The target is a cupin domain-containing protein from the Terrabacteria group.

Target sequence: MSTYPSFQRINLKDLYQRITDDYQNFIVNEVDESCMHLAVMTGTYPWHRHPDADELFLVLEGELIIEFKEHEAVTLHPYEIFTIPAGIIHRTRTTQRSVNLCFEHTQATTEFV

Starting nanobody, numbered sequentially: QVQLVESGGGVVQPGRSLRLSCAASGSVSSIDIMGWYRQAPGKQRELVASIRIRSGRTNYADSVKGRFTISRDNSKNTMYLQMNSLKPEDTAVYYCYAIALESIGPYIGAKIRYWGQGTQVTVSS

Predicted starting complex, target first:
């Protein structure tokens, strides 16, 4: 059975509030050719890029620091968003637990640097 | 890790049909998308068709819409590309691909693209 539910309310807080792991990332749903990931993280995700896809972050709890090789770092607070264009090398870092959404093309893949 | 093996390529006359197969093995439960790319000599690889495993939603390149159909079997271990009304411009190496959500270390997951070895399709009179 391979579905992401339509016609079904999904409460994101219900999905993440019991997660105590330092990192969880899973697809919550899809819209057209895009999907939404929910991530709970503490720490640093390694330097990487998505060669063929833009990536939009939205923070729900905590903060997310996005660091770049050739651009100034950006810190996202709850309800702030930021789009990283395809091909841009970045890493994400938190000082404490961060809950965030990531919106990207379903075909998006990761290349580690 | 996911391994992909294509089969079913060959030489056919224009207007005829071929069916490609792609058998997946390894961590098949982590596969989110399967599909086909093709590459003609001297050209970039281009997406031909894809299927999202969980939703069943398909996508096709404009050049193949109405002629090609992507499908999978009940086990979800093998994917097919039915290629009807073949044209000389369909001549290419066809690659099966998959995108899987892999665990690549403690507390690190990533979407990883896997490729098959490719199978040649030649459409000529």
């Amino acid at each position: 059975m391979s579905t992401y539910p339509s016609f079904q309310r999904i409460n994101l807080k219900d999905l993440y509030q019991r997660i105590t792991d330092d990192y969880q990332n899973f697809i919550v749903n899809e819209v057209d050719e895009s999907c939404m990931h929910l991530a709970v993280m503490t720490g640093t995700y390694p330097w990487h890029r998505h060669p063929d896809a833009d990536e939009l972050f939205l923070v729900l709890e905590g903060e997310l620091i996005i660091e770049f090789k050739e651009h100034e770092a950006v810190t996202l607070h709850p309800y702030e968003i930021f789009t990283i264009p395809a091909g841009i090398i970045h890493r994400t870092r938190t000082t404490q637990r961060s809950v965030n959404l990531c919106f990207e093309h379903t075909q998006a893949t990761t290349e580690f640097v | 890790q996911v391994q992909l093996v294509e089969s079913g390529g060959g030489v056919v006359q224009p207007g005829r049909s071929l069916r490609l197969s792609c058998a997946a093995s390894g961590s098949v439960s982590s596969i989110d998308i399967m599909g086909w790319y093709r590459q003609a000599p001297g050209k970039q690889r281009e997406l031909v068709a894809s299927i999202r495993i969980r939703s069943g939603r398909t996508n096709y390149a404009d050049s193949v819409k109405g002629r090609f159909t992507i499908s999978r079997d009940n086990s979800k271990n093998t994917m097919y590309l039915q290629m009807n009304s073949l044209k000389p411009e369909d001549t290419a190496v066809y690659y099966c691909y998959a995108i899987a959500l892999e665990s690549i270390g403690p507390y690190i997951g990533a979407k990883i693209r896997y490729w098959g070895q490719g199978t040649q399709v030649t459409v000529s009179s």

Every structure and outcome here reflects a computed prediction of the interface, not a laboratory measurement.

## Variant 1: I33N+L101F

We begin with I33N+L101F, which outperforms the starting design in silico. In the binder's CDR1, Ile33 rests against target Thr106 and Gln107, whereas Asn33 hydrogen-bonds to the Thr106 backbone and to Gln107. In CDR3, Leu101 only grazes target Asn25, while Phe101 packs against Ile27 and His37. An amide plausibly suits that first, polar patch, but we cannot divide the credit. Both mutations enter the parent sequence, our running best.

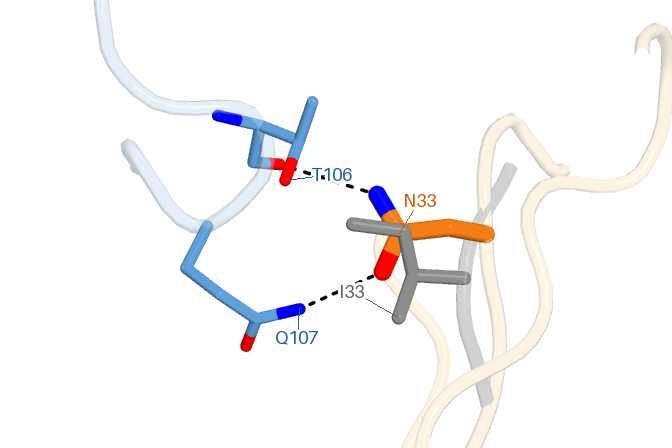
I33N beside target Thr106 and Gln107, with the old side chain gray, the new one orange and target residues blue. Each close-up shows one of several predicted models, with close polar atoms joined by dashes; the discussion ignores those that don't recur across predictions.

## Variant 2: Y97L+I99Q

Y97L+I99Q is computed to be strongly unfavorable. In the parent sequence, Tyr97 hydrogen-bonds to target Gln107, and Ile99 lies against Gln107 and Thr109. One mutation removes a hydroxyl and the other makes a nonpolar contact polar. Either could matter, but the variant has no reliable pose to inspect.

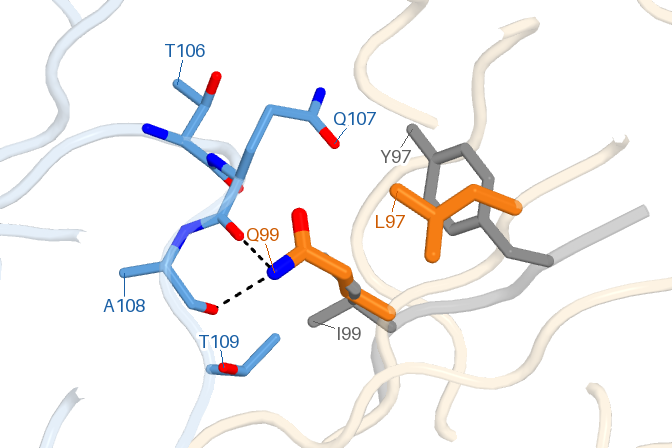
Y97L+I99Q near target Gln107 and Thr109.

## Variant 3: R52Y+R54S

Moving to CDR2, R52Y+R54S underperforms badly in silico. Binder Arg52 forms a salt bridge with target Glu30 and a hydrogen bond to the target's Asp32 backbone. Tyr52 trades both for a hydrogen bond to Thr106. Binder position 54 shifts from target Tyr4 to Ser2 and Thr3. Removing two positive charges beside an acidic patch is a likely cost.

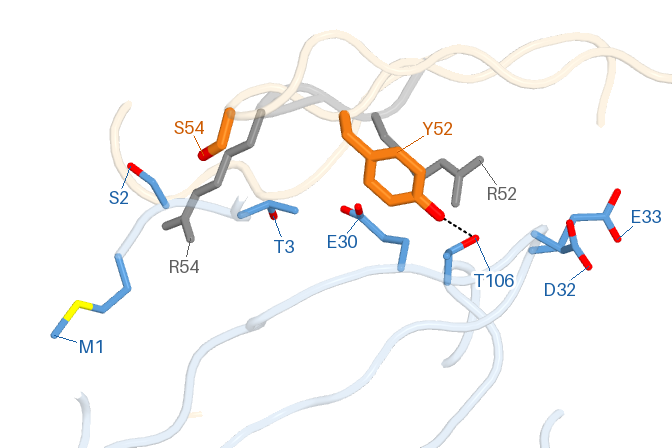
R52Y+R54S with target Ser2, Thr3, Glu30, Asp32 and Thr106.

## Variant 4: N33Q+R113Y

With N33Q+R113Y, the computed effect is very unfavorable. The binder's Asn33 and Arg113 hydrogen-bond to the target backbone at Thr106 and Gln107, respectively. A longer amide or a rigid ring might spoil that geometry, though the variant cannot be placed with confidence.

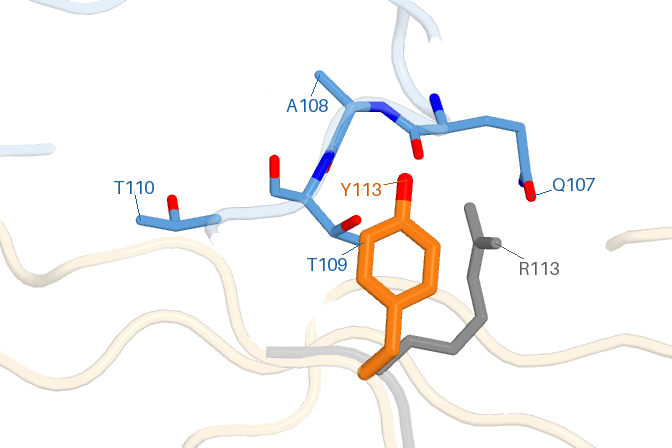
R113Y overlaid on the parent pose, near target Gln107 and Thr109.

## Variant 5: I108P

I108P is computed to be favorable and joins the parent sequence. Like the isoleucine before it, binder Pro108 touches target Tyr23, although a backbone hydrogen bond to Tyr45 disappears. Nearby, binder Ile104 picks up target Phe112, and binder Tyr107 moves from Phe112 to Tyr23. Proline restricts the backbone, so the benefit may come from shaping CDR3.

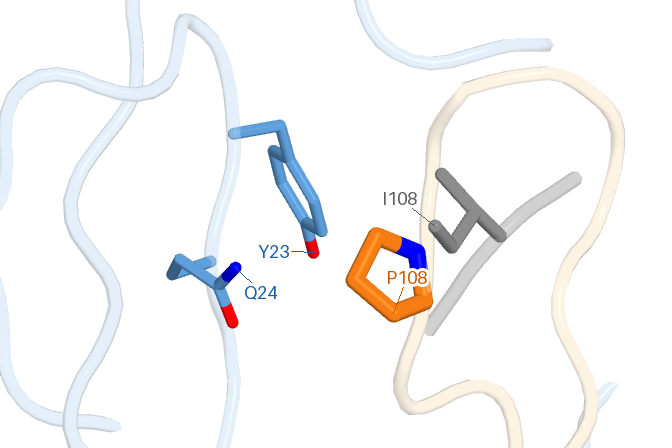
I108P beside target Tyr23 and Gln24.

## Variant 6: V28T+F101L

V28T+F101L comes out about level in silico, so the parent sequence stands. Binder position 28 makes no lasting target contact as valine or threonine. Binder Leu101 reaches target Phe26, Ile27 and His37, where Phe101 now meets only Ile27. Either hydrophobic side chain seems to serve.

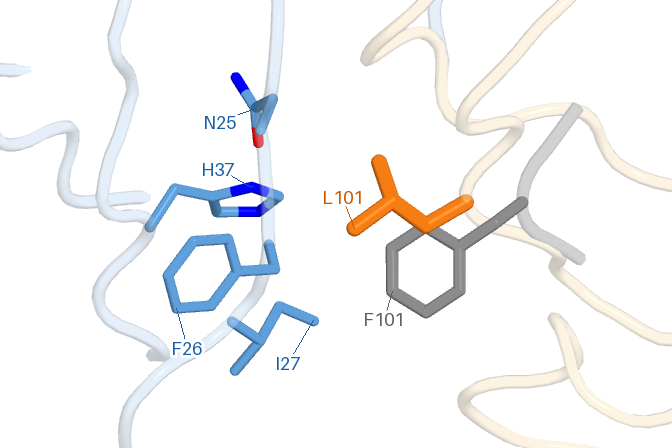
F101L among target Asn25, Phe26, Ile27 and His37.

## Variant 7: S50L

S50L underperforms in silico. Binder Ser50 scarcely reaches target Gln107, and leucine fills that gap. However, binder Arg113 loses a hydrogen bond to Gln107, and binder Arg57 loses its salt bridge to target Asp32. The extra bulk may disturb the surrounding polar contacts.

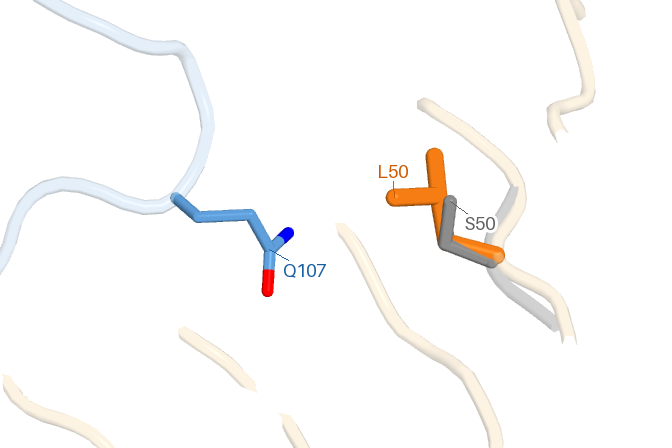
S50L next to target Gln107.

## Variant 8: G109I+I112Y

The pair G109I+I112Y outperforms the parent sequence in silico, and both mutations carry forward. Binder Gly109 only brushes target Asn25, while Ile109 packs against Tyr23 and makes a backbone hydrogen bond to Tyr45. Binder position 112 stays at the fringe, near target Thr109 and Thr110. The new hydrophobic contact is the more visible explanation, but neither mutation is tested alone.

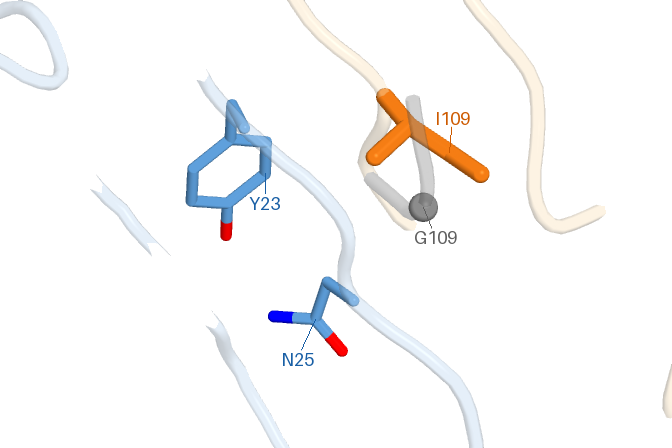
G109I with target Tyr23 and Asn25.

## Variant 9: I104V

I104V is computed to be roughly neutral and is not kept. By now binder Ile104 has no consistent target contact, and neither does valine, so trimming a carbon probably costs little.

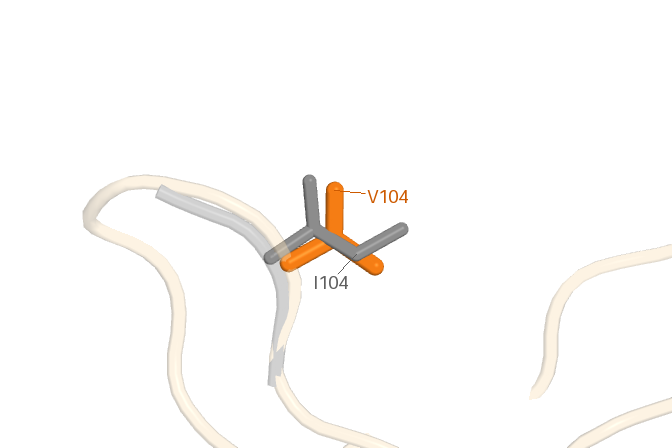
I104V, with no target residue close enough to draw.

## Variant 10: P108L

Next, P108L underperforms by a wide margin in silico. In the current parent sequence, Pro108 nestles against target Tyr45, Pro46 and Phe112. Leucine yields no dependable pose. Since isoleucine also trails proline here, the ring's shape or backbone constraint seems to matter beyond hydrophobicity.

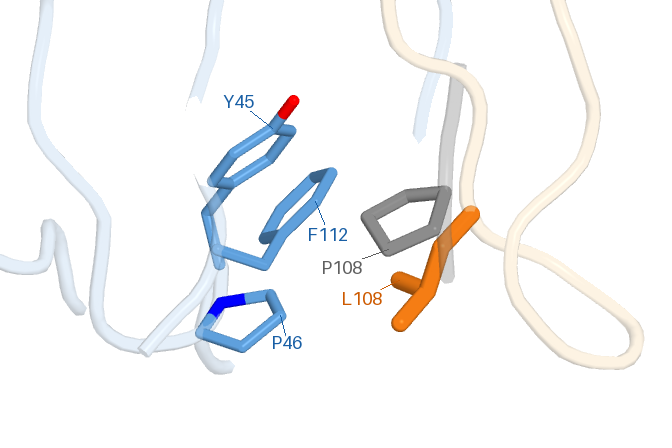
P108L overlaid on the parent pose, beside target Tyr45, Pro46 and Phe112.

## Variant 11: R52Y+I99L

R52Y+I99L is computed to be highly unfavorable. Binder Tyr52 again gains a hydrogen bond to target Thr106 while giving up the Glu30 salt bridge and the bond to the Asp32 backbone. Binder Leu99 keeps target Gln107 but loses Thr109. Two poor variants now share R52Y, which casts suspicion on it without isolating it.

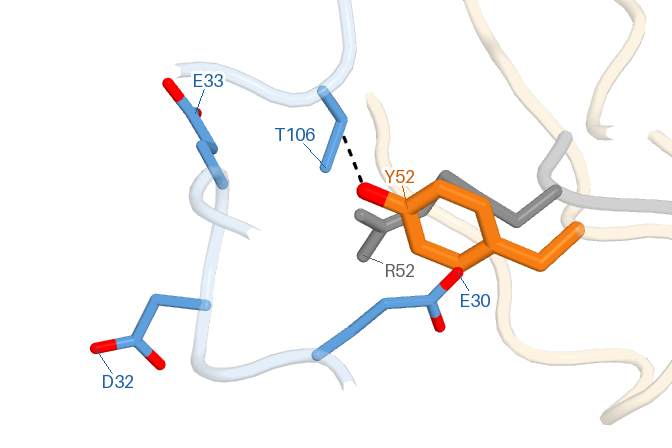
R52Y near target Glu30, Asp32, Glu33 and Thr106.

## Variant 12: Y97L+A110Y

In silico, Y97L+A110Y greatly underperforms the parent sequence. Binder Ala110 fits against target Thr110 and Phe112, where a tyrosine may be too large. Binder Leu97, meanwhile, cannot reproduce tyrosine's hydrogen bond to target Gln107. Without a trustworthy pose, the cause stays open.

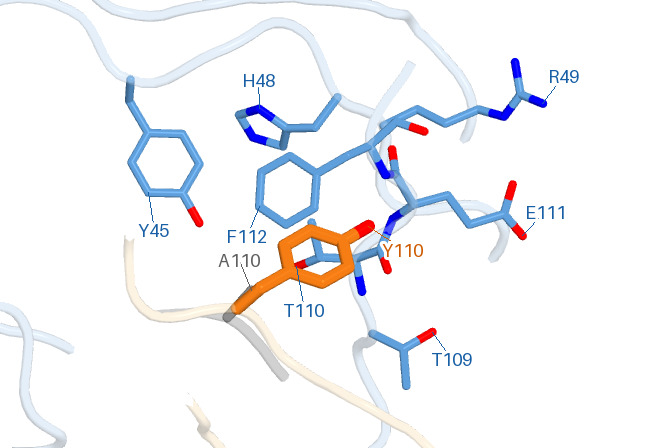
A110Y overlaid on the parent pose, near target Tyr45, Thr110 and Phe112.

## Variant 13: R113Y

On its own, R113Y is computed to be sharply unfavorable. Binder Arg113 hydrogen-bonds to both the backbone and side chain of target Gln107, and with tyrosine no convincing complex emerges. Arginine's flexible reach and multiple donors appear hard to replace. This mutation could also account for variant 4.

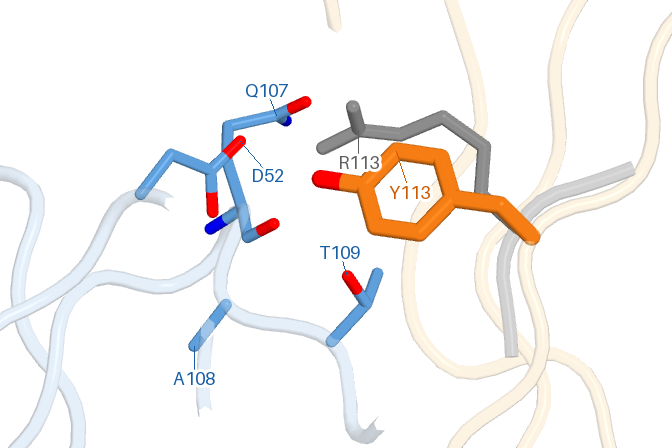
R113Y overlaid on the parent pose, with target Asp52, Gln107 and Thr109.

## Variant 14: F101Y

F101Y underperforms severely in silico. Binder Phe101 sits against target Asn25 and His37, and adding just a hydroxyl leaves the pose unresolved. Given that leucine is tolerated, the site may lack room or a partner for a polar tip.

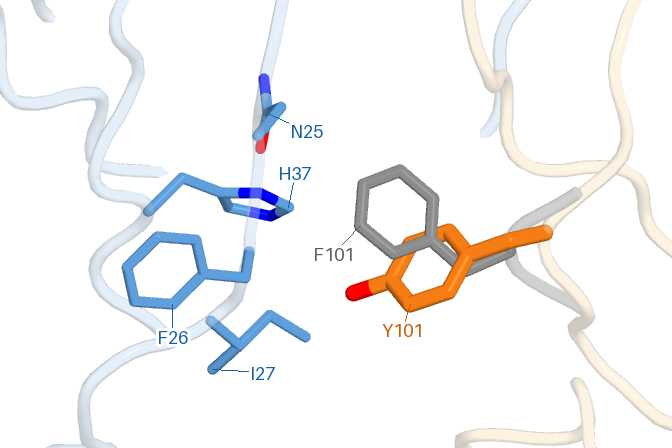
F101Y overlaid on the parent pose, among target Asn25, Ile27 and His37.

## Variant 15: R52K+K111D

For R52K+K111D, the computed result is heavily unfavorable. Binder Lys111 forms a salt bridge with target Glu104, hydrogen-bonds to His37 and pairs backbones with Thr110. Aspartate holds none of these, and Glu104 would probably repel it. The binder adopts a different pose, with its Lys52 bonding to target Thr110 and the Glu30 bridge gone, so we cannot judge R52K separately.

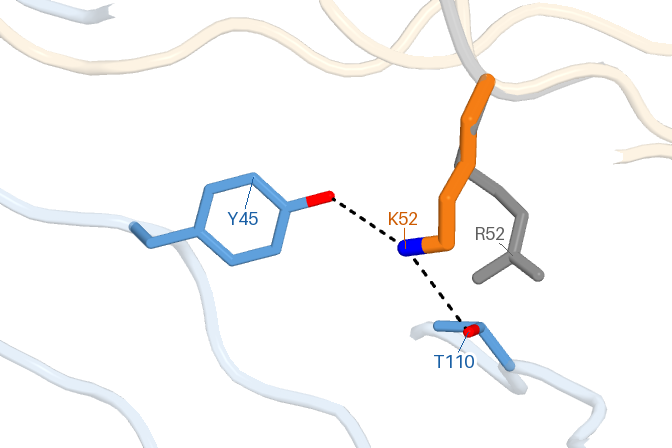
R52K with the old binder laid onto the new pose, near target Tyr45 and Thr110.

## Variant 16: Y107S+K111G

Y107S+K111G underperforms drastically in silico. It removes the binder ring lying on target Phe112 and the lysine side chain serving target His37 and Glu104. No credible pose remains. Losing binder Lys111 is a plausible cause, although a second mutation again accompanies it.

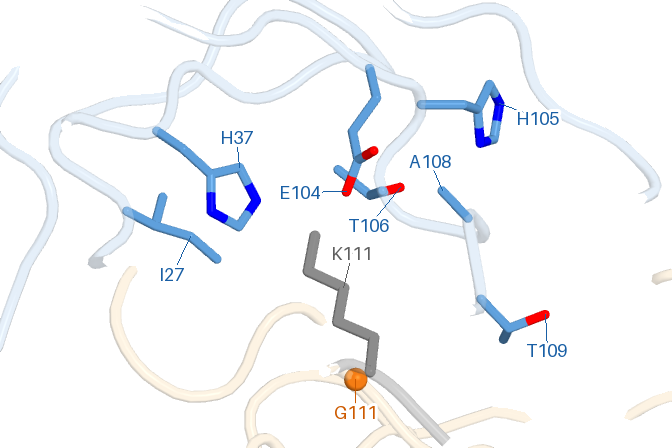
K111G overlaid on the parent pose, near target His37 and Glu104.

## Variant 17: F101L+Y107F

F101L+Y107F roughly matches the parent sequence in silico and is not adopted. Binder Leu101 keeps target His37 while letting go of Asn25, and binder Phe107 covers target Phe112 as tyrosine does. The hydroxyl at binder position 107 looks dispensable.

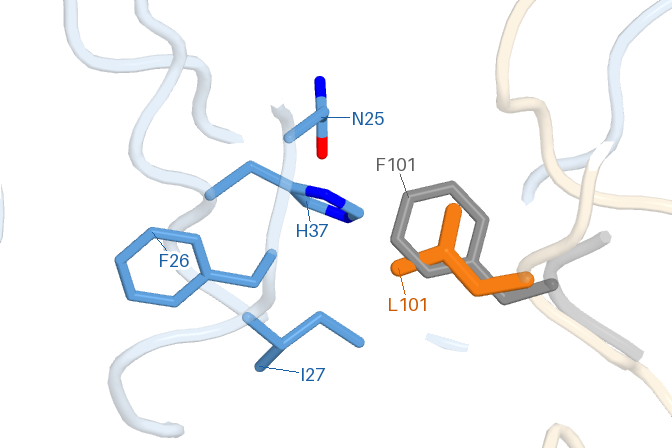
F101L beside target Asn25, Ile27 and His37.

## Variant 18: S50T+Y97S

S50T+Y97S makes little computed difference, leaving the parent sequence in place. Binder Thr50, like serine, only skims target Gln107, and binder Ser97 gives up tyrosine's packing and hydrogen bond there. So Tyr97 appears less necessary than its contacts suggest, and we should hesitate to blame variants 2 and 12 on losing them.

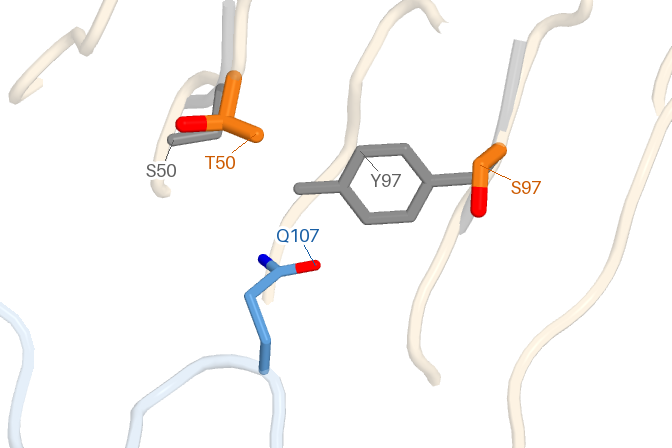
S50T+Y97S around target Gln107.

## Variant 19: D32P+Y107L

D32P+Y107L is computed to be unfavorable. The binder's Asp32 hardly meets the target, whereas Pro32 packs against target Ile27. Binder Leu107 retains the contact with target Phe112. However, binder Asn33 loses its bond to the target's Thr106 backbone, so proline may distort CDR1, though the leucine could contribute too.

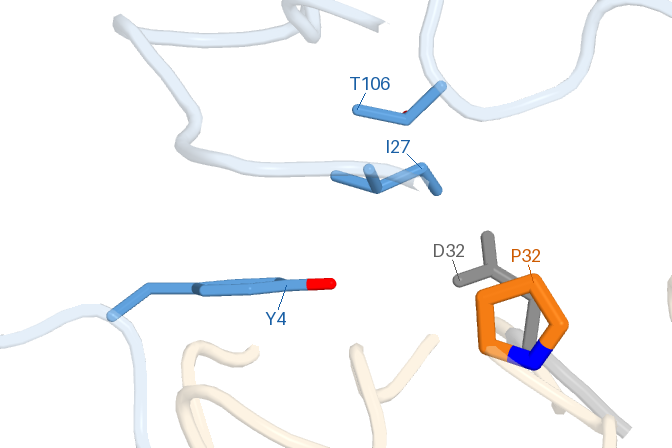
D32P near target Tyr4, Ile27 and Thr106.

## What this target wants

The best design is variant 8, carrying I33N+L101F+I108P+G109I+I112Y. It far outperforms the start in silico, and its interface is predicted with confidence.

Final sequence: QVQLVESGGGVVQPGRSLRLSCAASGSVSSIDNMGWYRQAPGKQRELVASIRIRSGRTNYADSVKGRFTISRDNSKNTMYLQMNSLKPEDTAVYYCYAIAFESIGPYPIAKYRYWGQGTQVTVSS

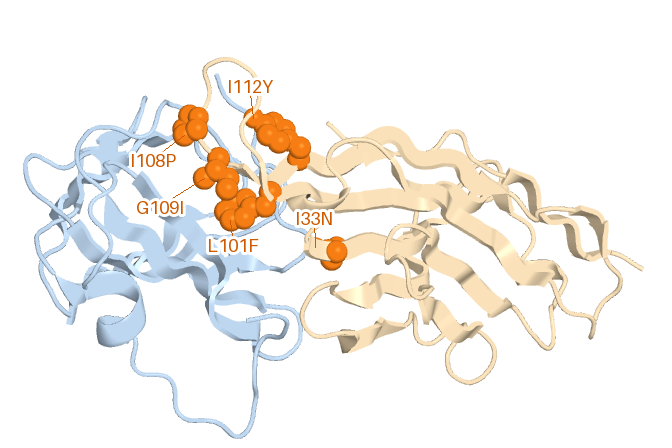
The whole final complex, with the target pale blue, the binder pale orange and side chains that differ from the start as orange spheres.

The predictions favor positive charges facing the target's acidic residues: binder Arg52 at Glu30, Arg57 at Asp32 and Lys111 at Glu104. That reading rests on contacts and paired mutations. Around target Thr106 and Gln107, they favor hydrogen-bonding side chains, with binder Asn33 on one side and Arg113, supported by a single mutation, also engaging Gln107. Binder Ile99 supplies packing alongside, while position 50 does better small.

Against the target's Tyr23, Tyr45 and Phe112, the predictions favor a hydrophobic, well-shaped CDR3: an aromatic ring at binder position 107, proline at 108, isoleucine at 109 and probably something small at 110. Binder position 101 accepts phenylalanine or leucine beside target His37.

The clearest things to avoid in the binder are tyrosine at 101 or 113 and leucine at 50 or 108. Paired mutations also argue against proline at 32, and against giving up the positive charge at 52 or 111.